Minibinder variants against a putative anti-sigma-factor antagonist

The binder covered a patch of helices and adjoining loops on the putative anti-sigma-factor antagonist from Megalodesulfovibrio gigas, a surface mixing hydrophobic side chains with serines and aspartates. All structures, and all verdicts on whether a swap helped binding, were computed rather than measured.

Target sequence: MVTHRLVMTENIVAATVSALRQAAEQAMDSGATRLQLDLARVQDLDSVGLSVLIGISMSLQRAGGALELYNVRDEVFDIIHSMRLDKHFQVHRFPTERDATSS

Starting binder, 80 residues: SEESNPNETPEERRERRRRLLKILGMRSRMPKKSFERLKKILEAPDEEVSDKELKHAAIKVLFFEQVQAADPDLAIELFQ

In silico complex, binder last:
């Protein structure tokens, strides 16, 4: 099992998603079966971006791995949740200091 | 974008909703409950649908259309 981590610097939308597609393709060509995306800077997700994420997820699943999303902000999580896709991706929401420590 | 336009006029918003209704109706293999819910949202008066609700509805319509075009069986599986 080979894990590759990507830090997203752009939203996951039609205008900017080609870089994500290329980076994911390169990671999988290099043998990655698990891809971890850091979405801390991502504030928007559109239908094209979602289609790209699904495509990546299905390719990784065929290899016995998974797509994992980290630091998912509320706005993006709301889109994923409304689509009922939060059980198809492993989705980890953006923690706040209060949420993370419970104290 | 077709999924969100914060500076649109009310007429532009109605036109976007009409386009989404056309897309929803053209090749609807979407499960009936999902189809009817989206249709109700898109047909409702403008003042009864928030920008967020319209954005989420637009994403569902466009995403289903995109997946249905590439892999019809997957589209049904995801929207069940």
């Amino acid at each position: 099992m080979v894990t590759h981590r990507l830090v997203m610097t752009e939203n996951i939308v039609a205008a900017t998603v080609s870089a994500l597609r290329q980076a994911a393709e390169q990671a999988m060509d290099s043998g990655a079966t698990r891809l971890q995306l850091d979405l801390a800077r991502v504030q928007d997700l559109d239908s094209v971006g979602l289609s790209v994420l699904i495509g990546i997820s299905m390719s990784l699943q065929r290899a016995g791995g998974a797509l994992e999303l980290y630091n998912v902000r509320d706005e993006v999580f709301d889109i994923i949740h409304s689509m009922r896709l939060d059980k198809h991706f492993q989705v980890h929401r953006f923690p706040t200091e209060r949420d993370a420590t419970s104290s | 974008s077709e999924e969100s336009n914060p500076n649109e006029t009310p007429e532009e918003r109605r036109e976007r909703r009409r386009r989404l209704l056309k897309i929803l109706g053209m090749r609807s293999r979407m499960p009936k409950k999902s189809f009817e819910r989206l249709k109700k949202i898109l047909e409702a008066p403008d003042e009864e649908v928030s920008d967020k609700e319209l954005k989420h509805a637009a994403i569902k319509v466009l995403f289903f259309e995109q997946v249905q075009a590439a892999d019809p069986d997957l589209a049904i599986e995801l929207f069940q």

Each variant was built on the best design so far and compared with it. Swapped residues always belong to the binder.

1. The first variant had proline in place of Ser28, which made no steady target contact, and tyrosine in place of His56, which lay against target Asp78 and Ile79. In the model it bound better, and both swaps were kept. Tyr56 also reached target Ser82, while binder Asp71 met target Met58 and binder Lys52 eased off target Asp78. The larger ring may have covered the helix more fully, though its effect was not separated from the proline's.

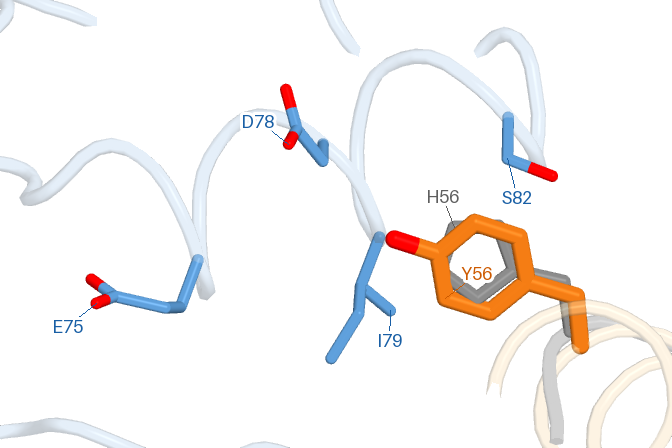
Tyrosine in place of His56 beside target Glu75, Asp78, Ile79 and Ser82, with the old side chain gray, the new one orange and target residues blue. Throughout, dashed lines are the polar contacts of just the one model drawn; a bond that most other predictions lack is treated as absent in the text.

2. Leucine went in place of Ile59, isoleucine in place of Leu62 and tyrosine in place of Phe63. Ile59 had touched target Ser47 and Met83, Leu62 had grazed Ser47, and Phe63 had nestled among target Leu50, Ile54, Met83 and Leu85. This variant was predicted to underperform badly and was dropped. It could not be placed reliably on the target; a hydroxyl forced among hydrophobic residues was one possible cause.

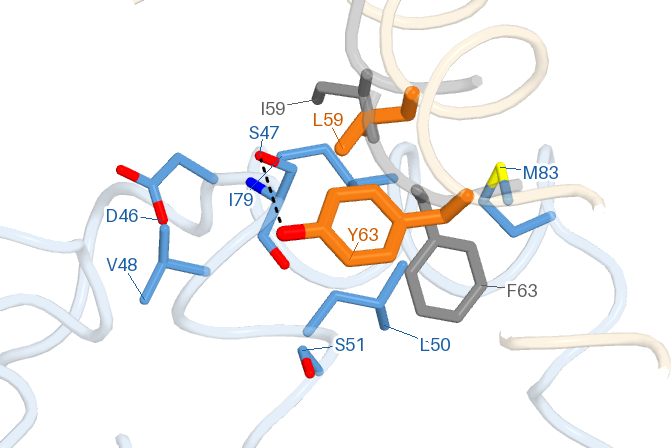
Tyrosine in place of Phe63 and leucine in place of Ile59, near target Ser47, Leu50, Ile79 and Met83.

3. This variant had lysine in place of Phe35, asparagine in place of Leu62, leucine in place of Val67 and glutamate in place of Gln68. Only Leu62 had steady contact, lightly, with target Ser47. The swaps yielded a tighter predicted binder and were carried forward. Asn62 still brushed Ser47, Leu67 just reached target Ile54, and binder Gln66 gained a hydrogen bond to Ser47, though some packing elsewhere was lost. Replacing peripheral hydrophobic residues with polar ones may have helped.

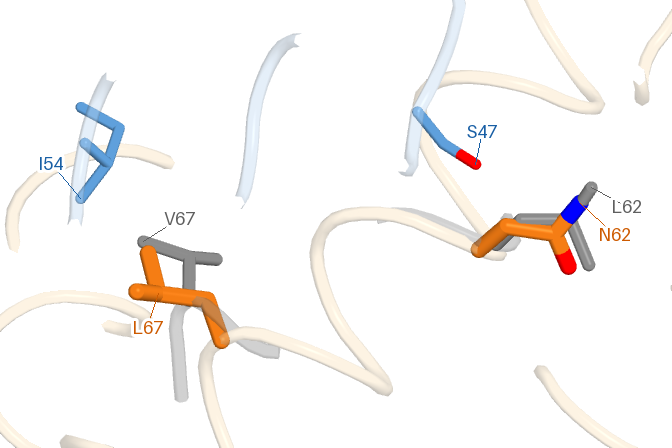
Asparagine in place of Leu62 and leucine in place of Val67, with target Ser47 and Ile54.

4. Arginine went in place of Ser1, leucine in place of Lys60, tyrosine in place of Asn62 and methionine in place of Phe63. Ser1 had hydrogen-bonded to target Asp44, Lys60 had touched target Met83, Asn62 had grazed target Ser47, and Phe63 had occupied the hydrophobic patch. The modelled interface became much weaker, and the swaps were discarded. Arg1 held no steady contact, and Met63 missed target Ser51 and Met83, suggesting that a flexible chain filled the site less well than a ring.

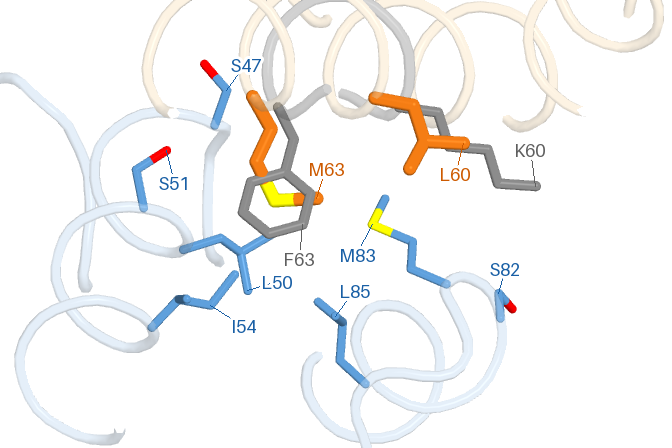
Methionine in place of Phe63 and leucine in place of Lys60, near target Leu50, Ile54, Met83 and Leu85.

5. The swaps were glycine in place of Glu3, serine in place of Ile59 and leucine in place of Phe79. Glu3 had hydrogen-bonded to target Ser47, Ile59 had rested on target Ser47 and Ile79, and Phe79 on target Met83. The variant appeared far worse at binding in the model and was set aside. No dependable binding arrangement emerged, perhaps because three contacting side chains shrank at once.

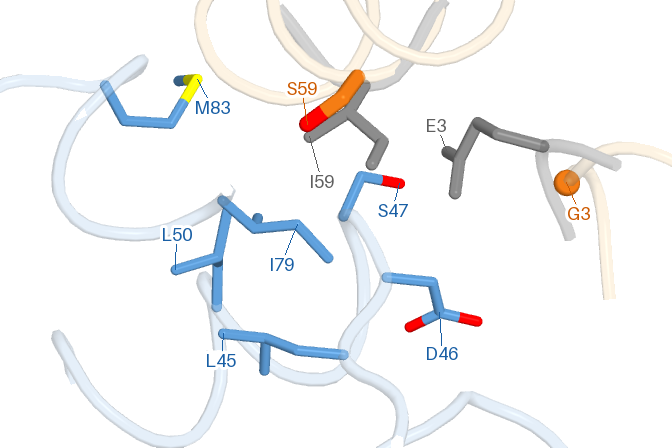
Serine in place of Ile59 and glycine in place of Glu3, overlaid on the earlier design's pose near target Asp46, Ser47 and Ile79.

6. Threonine went in place of Ser34, which had no steady contact, and leucine in place of Asn62, which skimmed target Ser47. This variant was predicted to underperform the best design so far and was not kept. Leu62 skimmed Ser47 too, so the contacts left the loss unexplained. Together with variant 3, it hinted that asparagine suited this edge position better than leucine.

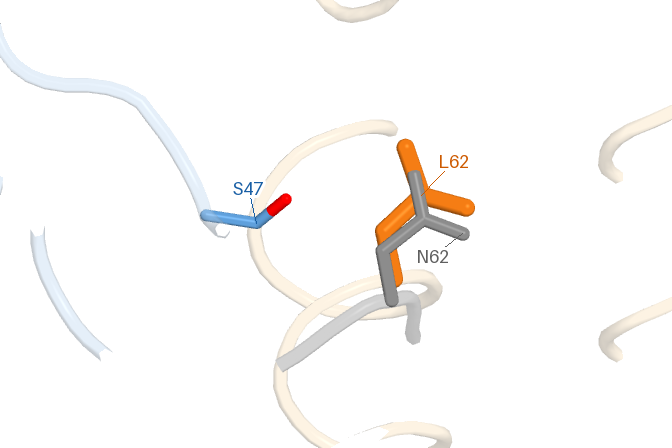
Leucine in place of Asn62 beside target Ser47.

7. This variant had aspartate in place of Ser4, glutamate in place of Lys39 and lysine in place of Glu48, none of which had steadily touched the target. The swaps yielded a tighter computed binder and were retained. Asp4 sat near the like-charged target Asp44, and binder Glu3 lost packing on target Ser47 but kept its hydrogen bonds. The contacts did not explain the gain.

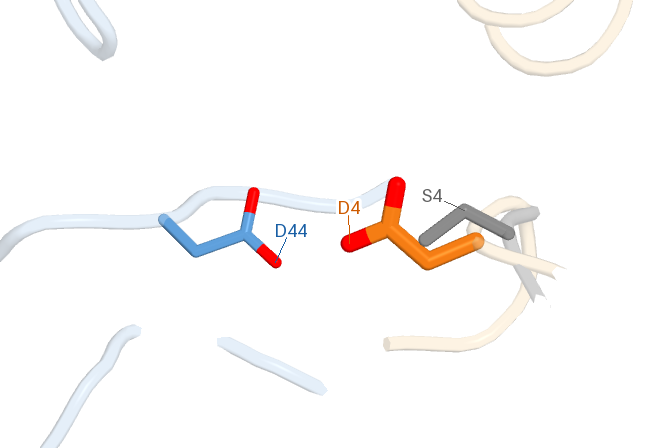
Aspartate in place of Ser4 near target Asp44.

8. Methionine went in place of Glu3, alanine in place of Gln66 and isoleucine in place of Leu74. Glu3 had hydrogen-bonded to the side chain and backbone of target Ser47, Gln66 to target Ser47 and Ser51, and Leu74 had touched target Met58. The predicted interface became far weaker, and the variant was dropped. Ile74 kept its contact, but Ala66 formed no hydrogen bonds and Met3 moved to target Asp44. Binder Glu2 took over at Ser47, leaving target Ala14 and Asp46, while binder Ser1 released Asp44. These lost bonds probably contributed.

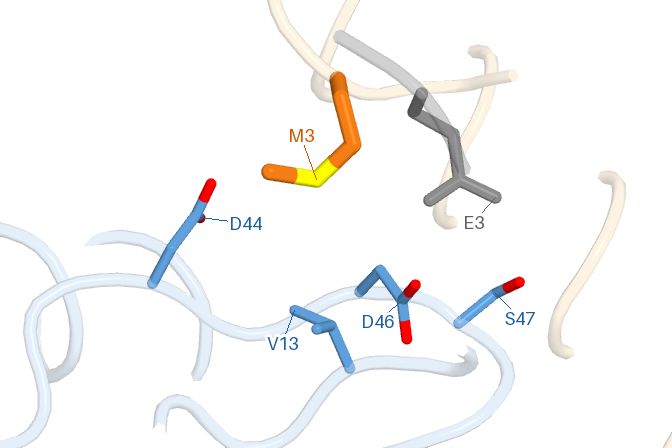
Methionine in place of Glu3, with target Val13, Asp44, Asp46 and Ser47.

9. The swaps were proline in place of Tyr56 and threonine in place of both Gln66 and Leu78. Tyr56 had covered target Asp78, Ile79 and Ser82, Gln66 had bonded to target Ser47 and Ser51, and Leu78 had met target Leu85. The model rated binding far worse, so none was kept. No reliable complex was found. Proline may have distorted the binder's third helix, and threonine had less reach than either residue it replaced.

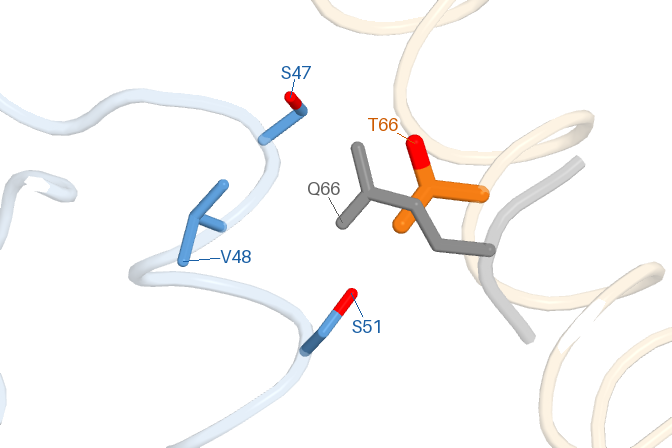
Threonine in place of Gln66 near target Ser47, Val48 and Ser51.

10. Aspartate went in place of both Glu3 and Gln66, the hydrogen-bond partners of target Ser47, and valine in place of Leu67, which grazed target Ile54. This variant fell behind in predicted binding and was discarded. Asp3 preserved its bonds to Ser47, but Asp66 bonded only to target Ser51 and Val67 lost contact. Binder Lys60 also lost its bond to the backbone of target Ser82. Shorter side chains seemed to span the interface less well.

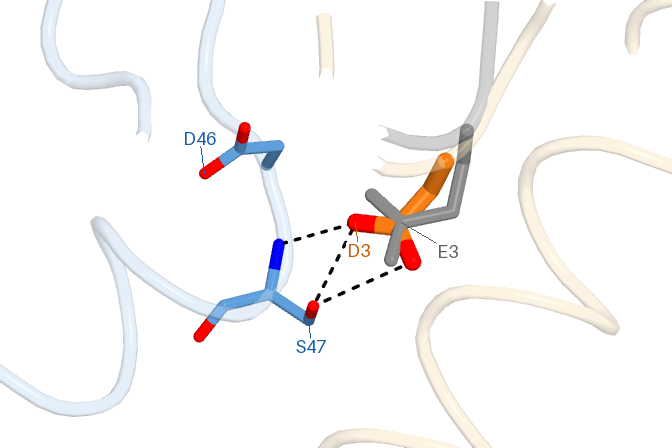
Aspartate in place of Glu3 beside target Asp46 and Ser47.

11. This variant had tyrosine in place of Glu3, which bonded to target Ser47, and arginine in place of Lys55, which formed a salt bridge with target Asp44. The pair yielded a much looser predicted binder and was rejected. Arg55 kept the bridge and added a bond to the backbone of target Leu45. Tyr3 turned to Asp44, and binder Ser1 and Glu2 shifted as in variant 8, making the rearranged N-terminus the likelier cause.

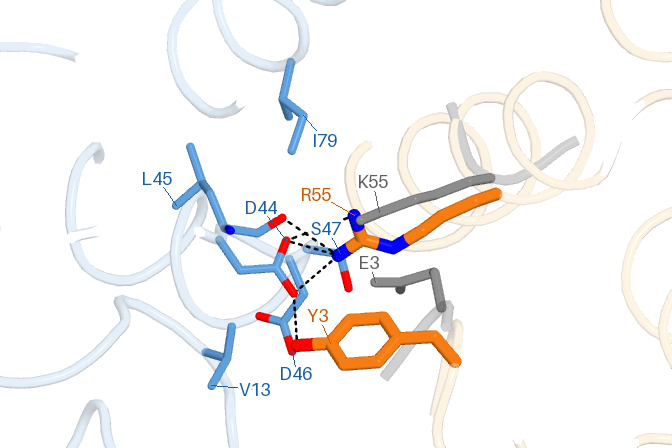
Tyrosine in place of Glu3 and arginine in place of Lys55, near target Asp44, Leu45, Asp46 and Ser47.

12. Asparagine went in place of both Phe63 and Leu78, and isoleucine in place of Leu74. Phe63 had filled the hydrophobic patch, Leu78 had touched target Leu85, and Leu74 target Met58. The computed interface became far weaker, and the swaps were abandoned. The binder found no convincing position, plausibly because small polar amides could not replace hydrophobic packing.

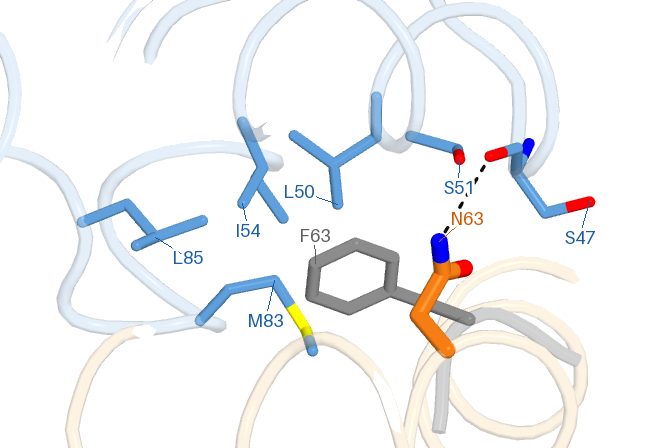
Asparagine in place of Phe63 among target Leu50, Ile54, Met83 and Leu85.

13. The swaps were tyrosine in place of Lys55, phenylalanine in place of Leu67 and valine in place of Leu78. The old residues had, respectively, paired with target Asp44, grazed target Ile54 and touched target Leu85. Binding appeared much worse in the model, and the variant was dropped. Phe67 settled against Ile54, but Val78 shifted to target Met83, and Tyr55 offered only hydrogen bonds, to Asp44 and the target Leu45 backbone. Losing the salt bridge and the Leu85 contact may have outweighed the new packing.

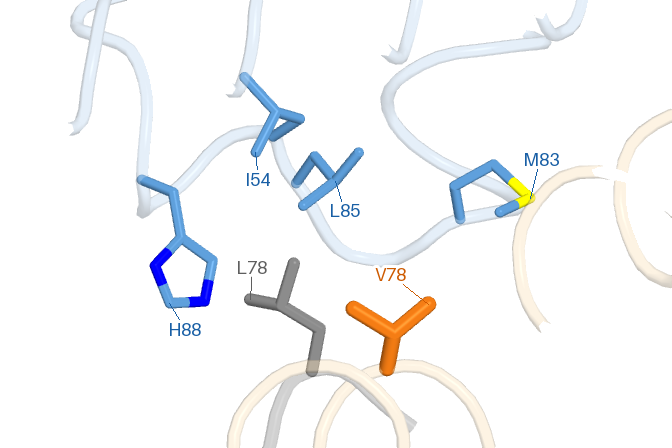
Valine in place of Leu78, with target Ile54, Met83, Leu85 and His88.

14. Glutamate went in place of both Asp4 and Lys52, histidine in place of Phe63 and valine in place of Phe79. Asp4 had lain near target Asp44, Lys52 had brushed target Asp78, and both phenylalanines had touched target Met83, with Phe63 covering its neighbours too. This variant was predicted to underperform severely and was not kept. Its placement was uncertain. Loss of both phenyl rings was a likely factor, and Glu52 may have been repelled by Asp78.

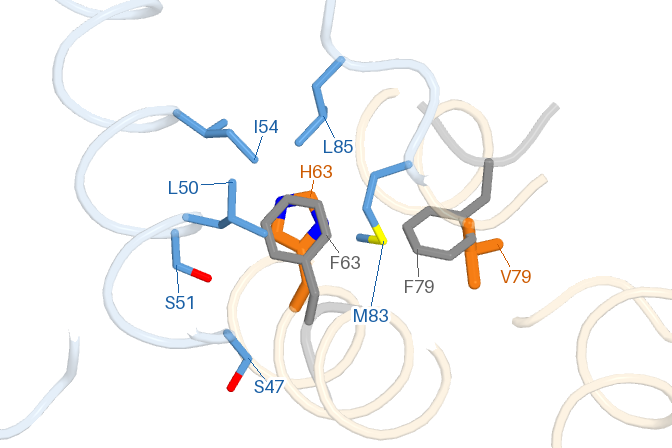
Histidine in place of Phe63 and valine in place of Phe79, near target Leu50, Ile54, Met83 and Leu85.

15. This variant had arginine in place of Glu3, which bonded to target Ser47 despite the nearby target Asp46, and tyrosine in place of Phe79, which rested on target Met83. The swaps yielded a far looser modelled binder and were discarded. Arg3 touched target Val13 and formed a salt bridge with target Asp44, but binder Ser1 and Glu2 shifted again, and Tyr79 had no steady contact. The new charge pair apparently could not offset those losses.

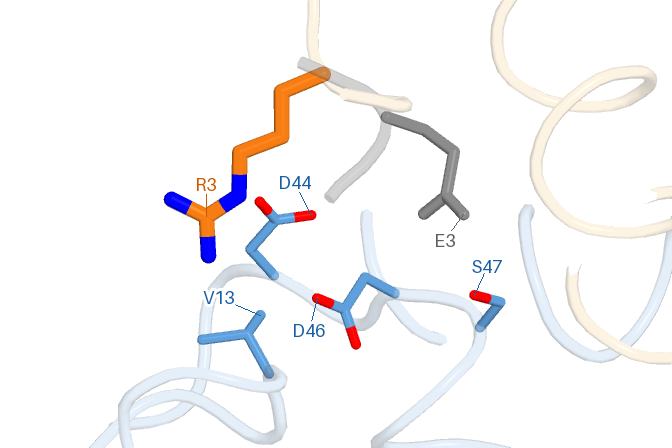
Arginine in place of Glu3, with target Val13, Asp44, Asp46 and Ser47.

16. Tyrosine went in place of Ile59, which touched target Ser47 and Ile79, and asparagine in place of Gln80, whose backbone bonded to target Arg84. The predicted interface became much weaker, and the variant was dropped. Asn80 kept its bond, while Tyr59 packed more widely and bonded to the backbone of target Leu45 and Asp46. However, binder Lys55 lost its salt bridge and binder Tyr56 left target Asp78, suggesting that the bulky ring displaced its neighbours.

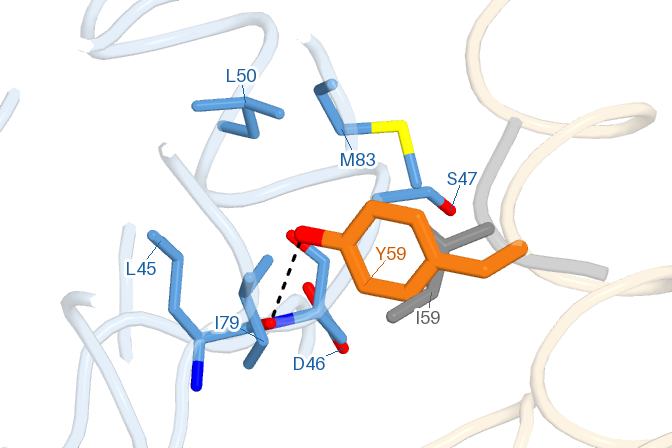
Tyrosine in place of Ile59 among target Leu45, Asp46, Ser47, Leu50, Ile79 and Met83.

The best design overall was variant 7, which also carried the swaps of variants 1 and 3. Its interface was modelled with confidence, and it was predicted to bind far better than the starting binder.

Final sequence: SEEDNPNETPEERRERRRRLLKILGMRPRMPKKSKERLEKILEAPDEKVSDKELKYAAIKVNFFEQLEAADPDLAIELFQ

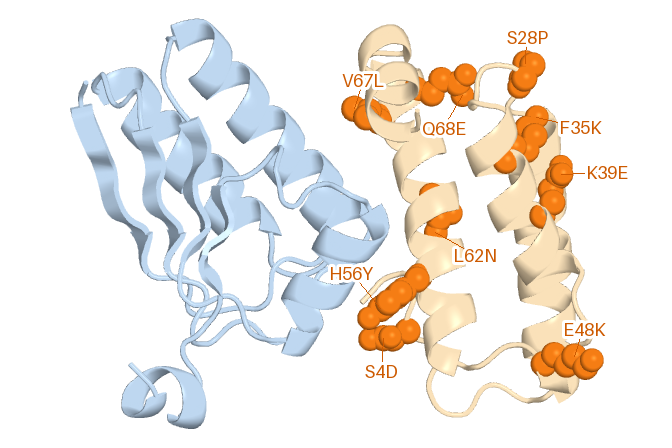
The whole final complex, with the target pale blue, the binder pale orange and side chains that differ from the start as orange spheres.

Because swaps came in groups, the preferences at single positions remained inferences. The predictions favored a hydrophobic core, with binder Phe63 against target Leu50, Ile54, Met83 and Leu85, a compact Ile59 on target Ser47 and Ile79, and binder Leu74, Leu78 and Phe79 on target Met58, Leu85 and Met83, respectively. Around it, they favored binder Tyr56 along target Asp78 to Ser82, Lys60 bonded to the target Ser82 backbone, and a positive Lys55 paired with target Asp44. The target's serines were best served by hydrogen-bonding partners: binder Glu3 for Ser47, and the long Gln66 for both Ser47 and Ser51. The predictions went against polar or smaller replacements in the core, a bulky ring at binder position 59, and swaps at binder position 3 that gave up its bonds to target Ser47, even for a new salt bridge.